# Side-chain swaps in a nanobody against an Orn/Lys/Arg decarboxylase domain

The target is an Orn/Lys/Arg decarboxylase C-terminal domain-containing protein from a Lachnospiraceae bacterium.

Target sequence: MTIYEAMTAPYEDIGMQEAEGRIPAETVCIYPPDIPVLIPGEIIRKEDMEEIRRAMESGRRVTGIYGGRIRVVKQ

Starting nanobody, numbered sequentially along the chain: QVQLQESGGGLVQAGGSLRLSCAASGSITDDDYVGWYRQAPGKQREFVAISLYLRPRYAGSVKGRFTISRDNAKNTVYLQMNSLEPEDTAVYYCNVYKDNVQYWGQGTQVTVSA

Folding the sequences together gives this model.
Amino acid sequence: MTIYEAMTAPYEDIGMQEAEGRIPAETVCIYPPDIPVLIPGEIIRKEDMEEIRRAMESGRRVTGIYGGRIRVVKQ
Amino acid sequence: QVQLQESGGGLVQAGGSLRLSCAASGSITDDDYVGWYRQAPGKQREFVAISLYLRPRYAGSVKGRFTISRDNAKNTVYLQMNSLEPEDTAVYYCNVYKDNVQYWGQGTQVTVSA
Repeated sequence: MTIYEAMTAPYEDIGMQEAEGRIPAETVCIYPPDIPVLIPGEIIRKEDMEEIRRAMESGRRVTGIYGGRIRVVKQ
Repeated sequence: QVQLQESGGGLVQAGGSLRLSCAASGSITDDDYVGWYRQAPGKQREFVAISLYLRPRYAGSVKGRFTISRDNAKNTVYLQMNSLEPEDTAVYYCNVYKDNVQYWGQGTQVTVSA
């Protein structure tokens, strides 16, 4: 799925534990510096979610996750 | 305290290749984030590539052409740049995030001529 298709498709917000195998509708970044870990249109891998959890546990800033939920393209 | 020194930049024709190196004065481990950013004249510094714990990530504009790697035994980070385009012209900066501190190199100029 292209970036444009993912960013403009119908979406839903899901919990982080349900994210693997889904397609992000928004970029998720880790700071510092600006590190795009989830990219719209690309399938979310287990490794991506583990990297995000490690960053959050270490107190790093993560954008694109709100209340523990990630915006993904509706199946 | 980590000091970073980039090398390997230069002038190259479109379609060519360059390999950048970033030598670190301190220890780099798998827990450290190491990456490359670039800044073209008149633009903001932008993400190029990063070696994360489990897998590397790339900017969309360089995916498939650039490869980041690291050799922790040598405290060195590499960026292999293939199929270079004039739009890749920039100063390339090495970045290390270690123990909640960012370290930046001085940059190396890459110029891609048509």

None of these binders has been made or assayed, so every structure and outcome is a computed prediction.

## 1. Tyr53Ser + Gln102Phe

Tyr53Ser + Gln102Phe is predicted to destabilize the complex, and the starting design remains the running best. Originally, Tyr53 in CDR2 lies against the target's helical Arg54 and hydrogen-bonds through its backbone to Glu51, while Gln102 in CDR3 rests on target Pro32 and Pro33. The candidate has no reliable pose, and either swap could be responsible.

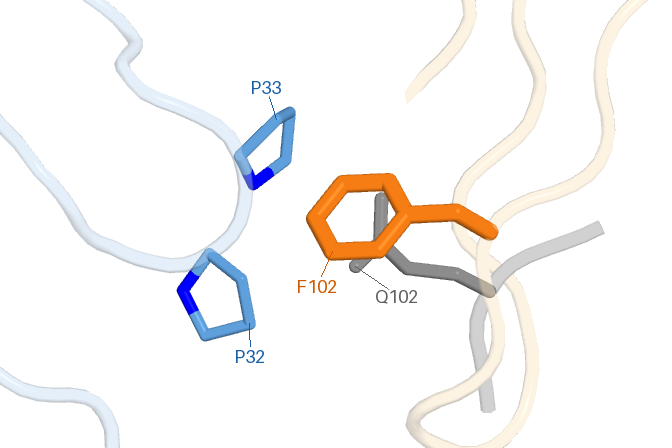
Gln102Phe beside target Pro32 and Pro33, with the old side chain gray, the new one orange and target residues blue. Each close-up shows one of several predicted models, with close polar atoms joined by dashes; only those that persist from model to model count as bonds in the text.

## 2. Tyr58Leu + Tyr97Phe

The calculation rates Tyr58Leu + Tyr97Phe about level with the running best, so neither swap is kept. CDR2 position 58 only grazes target Ile39 with either side chain. In CDR3, Phe97 retains the tyrosine's contacts with target Pro32 and Arg60 and adds Pro33, suggesting that the hydroxyl is dispensable.

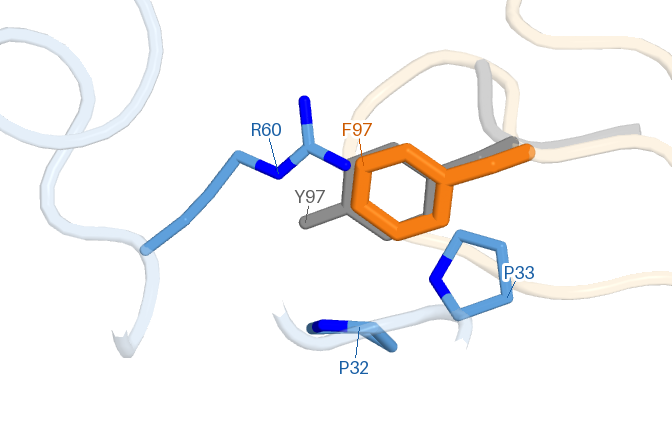
Tyr97Phe with target Pro32, Pro33 and Arg60.

## 3. Tyr53Phe

Tyr53Phe leaves predicted stability essentially unchanged and is set aside. Phenylalanine still lies against target Arg54, and the hydrogen bond to target Glu51 survives, since it comes from the backbone. Elsewhere, binder Arg57 gains a salt bridge with target Asp48, while binder Asp31 loses one with target Arg54.

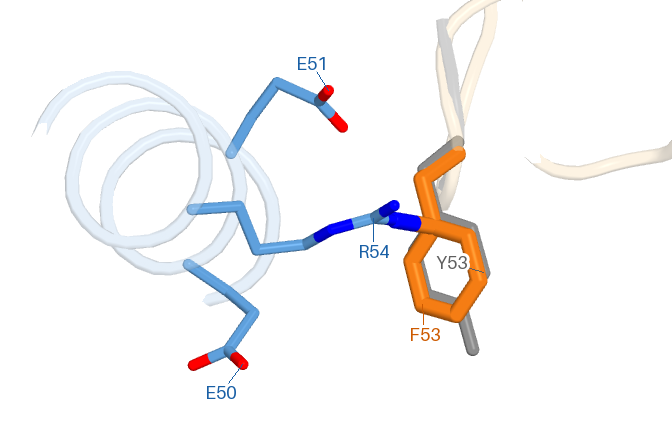
Tyr53Phe near target Glu50, Glu51 and Arg54.

## 4. Leu52Phe + Tyr97Leu

By the model, Leu52Phe + Tyr97Leu is less likely to bind, and it is dropped. The pair enlarges a CDR2 residue that sits against target Ile35 and Glu51, and removes the ring beside target Pro32 and Arg60. Crowding or lost ring packing could explain the result, but no dependable pose emerges to distinguish them.

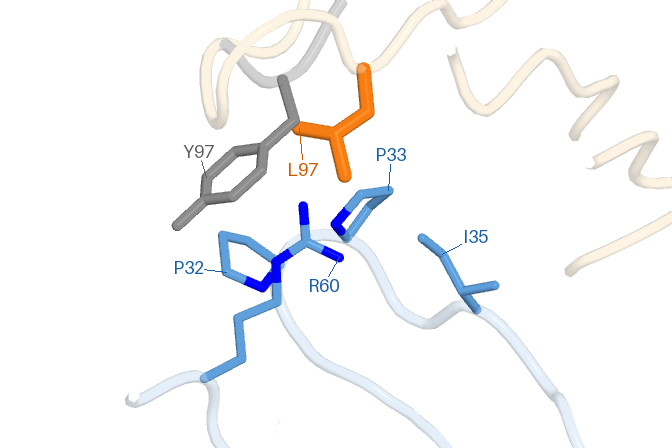
Tyr97Leu among target Pro32, Pro33, Ile35 and Arg60.

## 5. Tyr53Asn + Arg57Lys

Tyr53Asn + Arg57Lys makes little predicted difference, and the running best stands. Asn53 hydrogen-bonds to target Glu51 but gives up the packing on Arg54. In CDR2, Lys57 preserves arginine's hydrogen bond to the target's Val37 backbone, leans on Val37 and Ile39, and moves the salt bridge from Glu42 to Asp48.

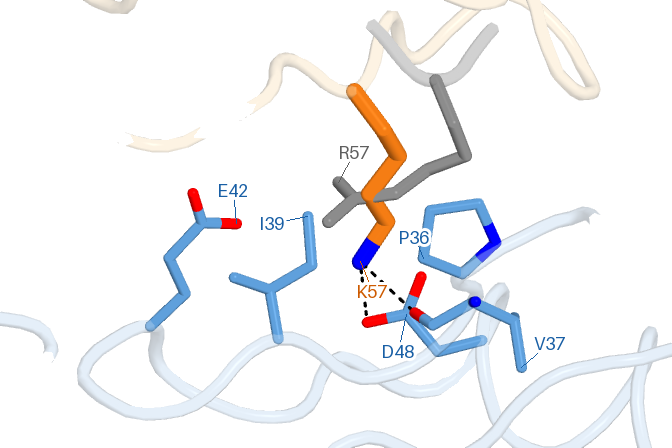
Arg57Lys with target Val37, Ile39, Glu42 and Asp48.

## 6. Arg57Lys

Alone, Arg57Lys is neither favored nor disfavored by the calculation, and it is not adopted. Lysine again holds the target's Val37 backbone and pairs with Asp48 instead of Glu42, apparently an even trade. The similar result with and without Tyr53Asn suggests that asparagine is tolerated too.

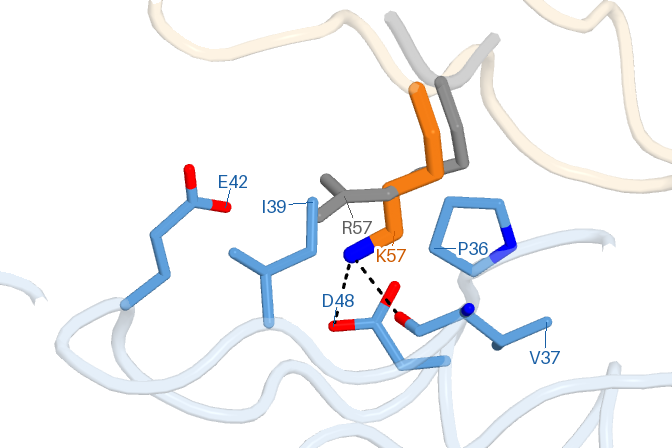
Arg57Lys between target Val37, Glu42 and Asp48.

## 7. Leu52Lys + Tyr58Val

Leu52Lys + Tyr58Val is disfavored by the calculation and discarded. Leu52 touches target Ile35 and Glu51, whereas Tyr58 scarcely reaches Ile39. A charge beside the nonpolar Ile35 may be costly, but the candidate's placement is uncertain and the valine cannot be ruled out.

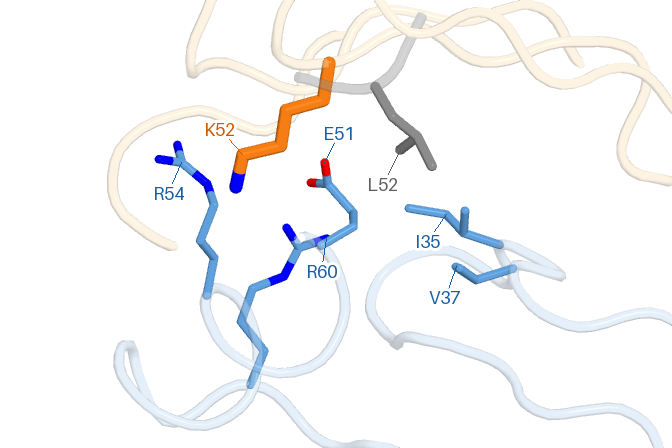
Leu52Lys laid onto the earlier design's pose, near target Ile35, Glu51 and Arg60.

## 8. Leu54Trp

Leu54Trp is predicted to stabilize the complex and becomes the running best. This CDR2 leucine rested on Glu47 and Glu50 of the target helix. Tryptophan spreads across Glu47, Asp48 and Glu51, hydrogen-bonds to Asp48, and uses its backbone to bond with target Arg45. A broad ring with a hydrogen-bond donor plausibly suits this acidic surface.

Other contacts shift too. Binder Tyr33 reaches target Pro33, binder Leu52 leaves target Ile35, and the salt bridge from binder Asp31 to target Arg54 disappears.

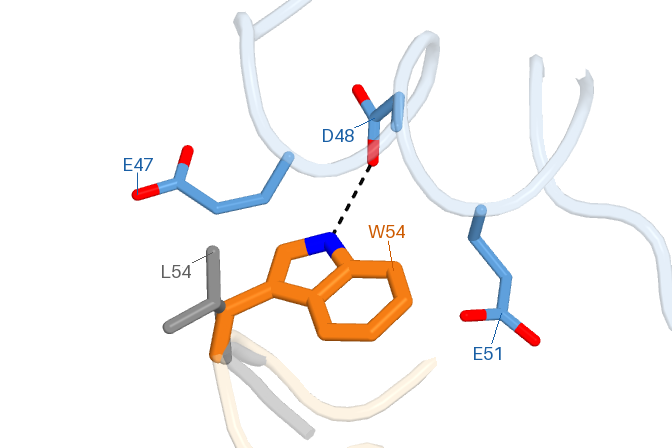
Leu54Trp with target Glu47, Asp48 and Glu51, the old binder laid onto the new pose.

## 9. Tyr97Ile

With Tyr97Ile, the model finds binding less likely, so tyrosine stays. Its ring spans target Pro32, Pro33 and Arg60, but isoleucine reaches only Pro33. Binder Tyr33 also loses its hydrogen bond to target Arg60. A flat ring seems to cover the prolines and arginine better than a branched chain does.

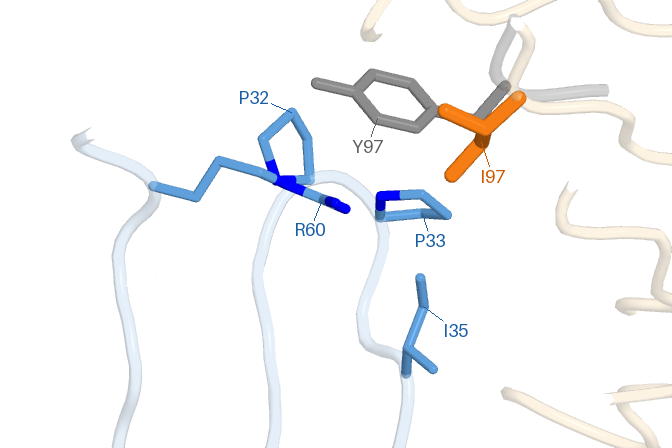
Tyr97Ile beside target Pro32, Pro33 and Arg60.

## 10. Arg57Trp

The calculation disfavors Arg57Trp, and it goes no further. Arginine hydrogen-bonds to the target's Val37 backbone, touches Ile39 and forms a salt bridge with Glu42. Tryptophan yields no trustworthy pose. Its bulky double ring may fit poorly here, though no contacts confirm that.

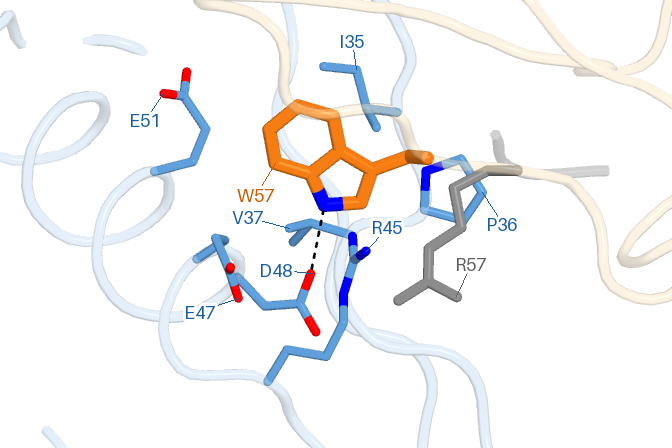
Arg57Trp near target Ile35, Val37, Arg45 and Asp48.

## 11. Ile50Phe + Leu52Gly

Ile50Phe + Leu52Gly lowers the predicted stability of the complex and is not kept. In CDR2, Phe50 meets target Ile35 just as isoleucine did. Leu52 has no stable target contact in the running best, and glycine only brushes Glu51. Binder Trp54 loses its hydrogen bonds to target Arg45 and Asp48, but the cost cannot be assigned to either swap.

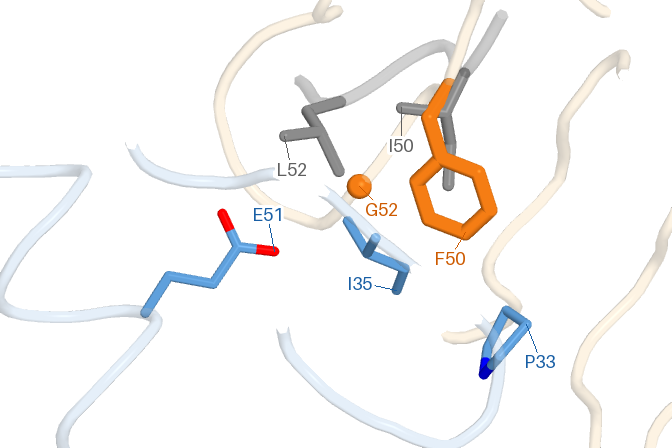
Ile50Phe + Leu52Gly with target Pro33, Ile35 and Glu51.

## 12. Ile50Phe + Tyr53Arg

Ile50Phe + Tyr53Arg is also less likely to bind, by the model, and the running best holds. Phe50 adds target Pro33 to its Ile35 contact. Tyr53 now only skims target Glu47, and its replacement brings a positive charge close to target Arg54. Repulsion may contribute, although Phe50, shared with the previous candidate, is also suspect.

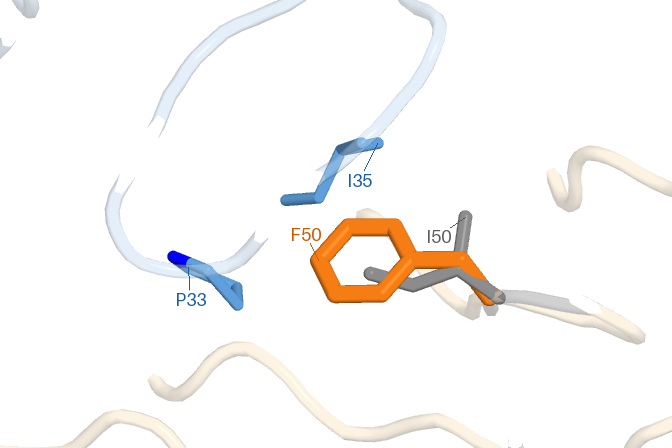
Ile50Phe against target Pro33 and Ile35.

## 13. Tyr33Glu

Predicted stability barely moves with Tyr33Glu, which is not carried forward. This CDR1 tyrosine contacts target Pro33, Ile35 and Glu51 and hydrogen-bonds to Glu51 and Arg60. Glutamate retains Ile35 and forms a salt bridge with Arg60, perhaps offsetting the lost ring and its own closeness to the negative Glu51.

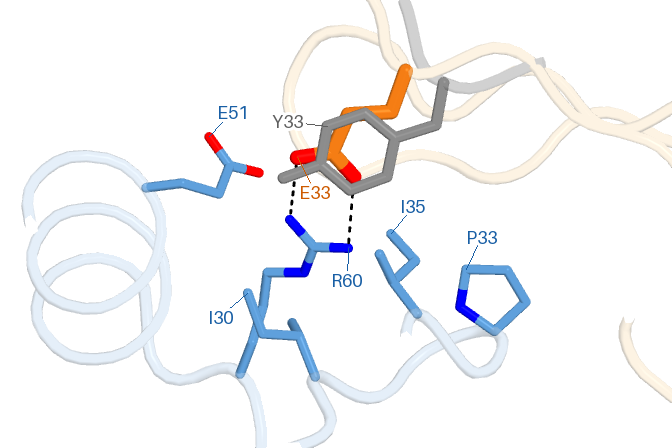
Tyr33Glu among target Pro33, Ile35, Glu51 and Arg60.

## 14. Trp54Pro

Trp54Pro is predicted to destabilize the complex severely, so tryptophan remains. The swap removes the ring covering target Glu47, Asp48 and Glu51, and no credible pose is found. Proline also lacks a backbone NH and restricts the chain, which may distort CDR2.

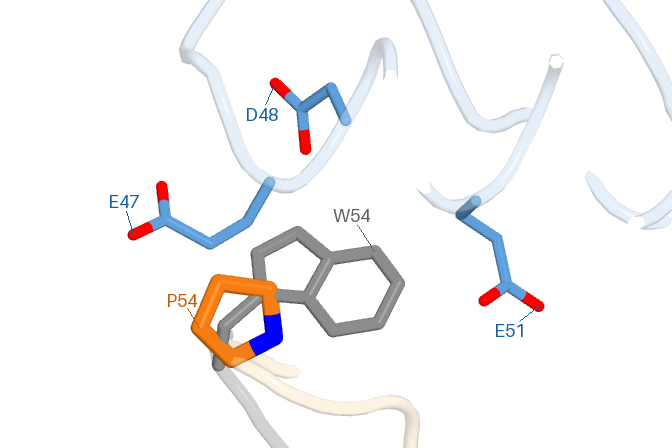
Trp54Pro facing target Glu47, Asp48 and Glu51.

## 15. Tyr97Phe

The calculation is largely indifferent to Tyr97Phe, and the running best is unchanged. Phenylalanine reproduces the contacts with target Pro32, Pro33 and Arg60. Set beside the isoleucine result, this points to the ring as the useful part of tyrosine.

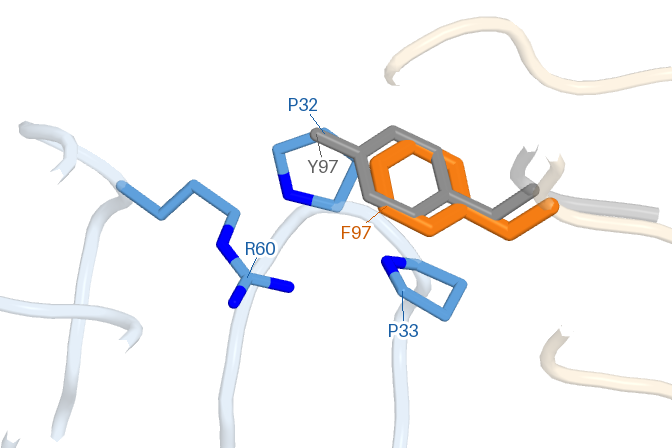
Tyr97Phe alongside target Pro32, Pro33 and Arg60.

## 16. Tyr97Arg

Tyr97Arg is strongly disfavored by the calculation and is dropped. No convincing pose results. The swap takes the ring away from target Pro32 and Pro33 and would put a positive charge near target Arg60, which may be why it fares worse than isoleucine.

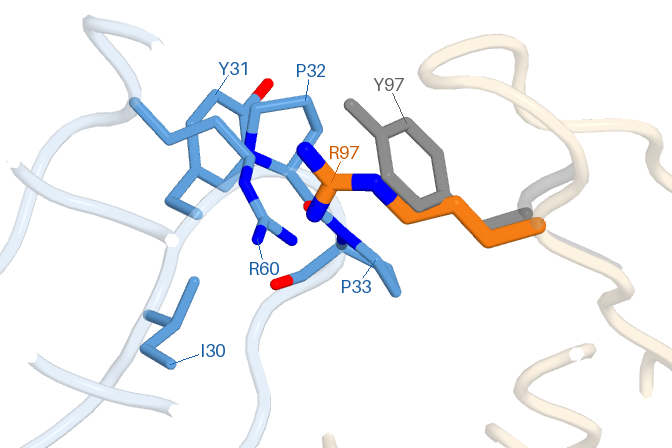
Tyr97Arg laid onto the earlier design's pose, by target Pro32, Pro33 and Arg60.

## 17. Tyr33Phe

By the model, Tyr33Phe is far less likely to bind, and tyrosine is retained. Phenylalanine lacks the hydroxyl for hydrogen bonding to target Glu51 and Arg60, and the candidate cannot be placed with confidence. Since glutamate is tolerated here, a polar partner for Arg60 appears to matter more than the ring.

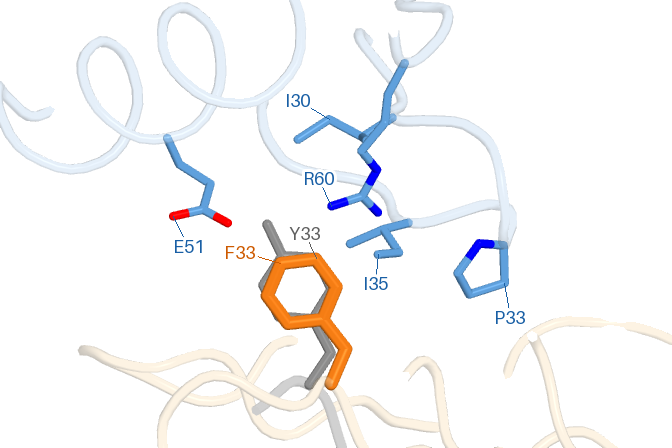
Tyr33Phe near target Ile35, Glu51 and Arg60.

## 18. Leu52Gly + Arg57Tyr

Leu52Gly + Arg57Tyr is predicted to stabilize the complex greatly and becomes the running best. Tyr57 gives up arginine's bonds to the target's Val37 backbone and Glu42. Instead it nestles against Ile35, Val37 and Asp48 and hydrogen-bonds to Asp48. Gly52 just grazes target Glu51, replacing a leucine that had no steady contact.

Binder Tyr33 gains a hydrogen bond to target Arg54, and the backbone of binder Tyr53 bonds to target Glu51 again. Binder Trp54 lets go of target Arg45 and Asp48. Glycine may make room for the new ring, but neither swap is tried alone, so the credit belongs to the pair.

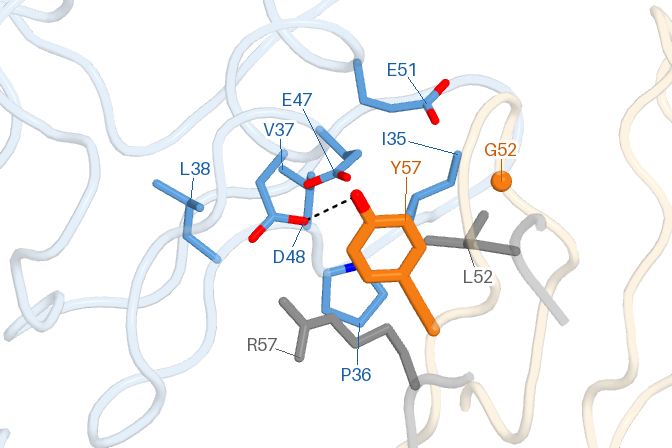
Arg57Tyr + Leu52Gly with target Ile35, Val37, Asp48 and Glu51.

## What the predictions favor

The best design overall carries Leu52Gly + Leu54Trp + Arg57Tyr. It is far more likely to bind than the starting design, by the model, and its interface is predicted with confidence.

Final sequence: QVQLQESGGGLVQAGGSLRLSCAASGSITDDDYVGWYRQAPGKQREFVAISGYWRPYYAGSVKGRFTISRDNAKNTVYLQMNSLEPEDTAVYYCNVYKDNVQYWGQGTQVTVSA

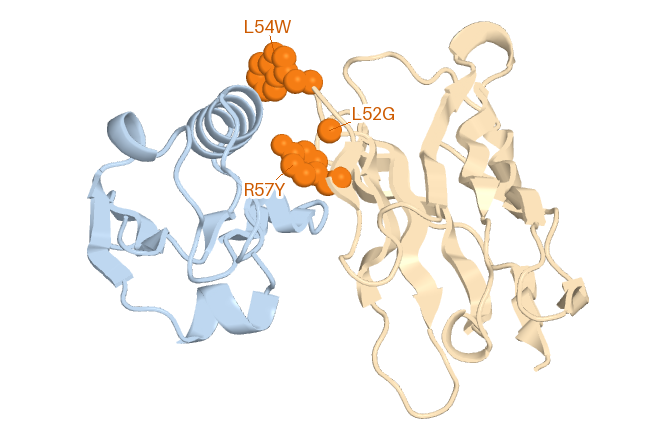
The whole final complex, with the target pale blue, the binder pale orange and the side chains that differ from the start as orange spheres.

Along the target's acidic helix, the predictions favor tryptophan at binder position 54. Its hydrogen bonds are absent from the final design, so broad coverage may be its lasting contribution. Tyrosine at binder 57, together with glycine at 52, links the target's nonpolar Ile35 and Val37 to Asp48.

Around the target's Pro32, Pro33 and Arg60, the predictions favor an aromatic ring at binder 97 and a side chain at binder 33 that can bond with Arg60, either tyrosine or glutamate. Binder 53 is more permissive, tolerating phenylalanine or asparagine in the starting background. Binder Tyr37, Phe47, Arg55 and Lys63 also contact target Asp34, Pro36, Asp48 and Glu42, respectively, but are never varied.

The calculation argues against binder Phe33, Pro54, Ile97 and Arg97, and against Trp57 while Leu52 is present. Binder Phe50, Phe52, Lys52, Ser53, Arg53, Val58, Leu97 and Phe102 appear only in disfavored pairs, so the case against each is less certain.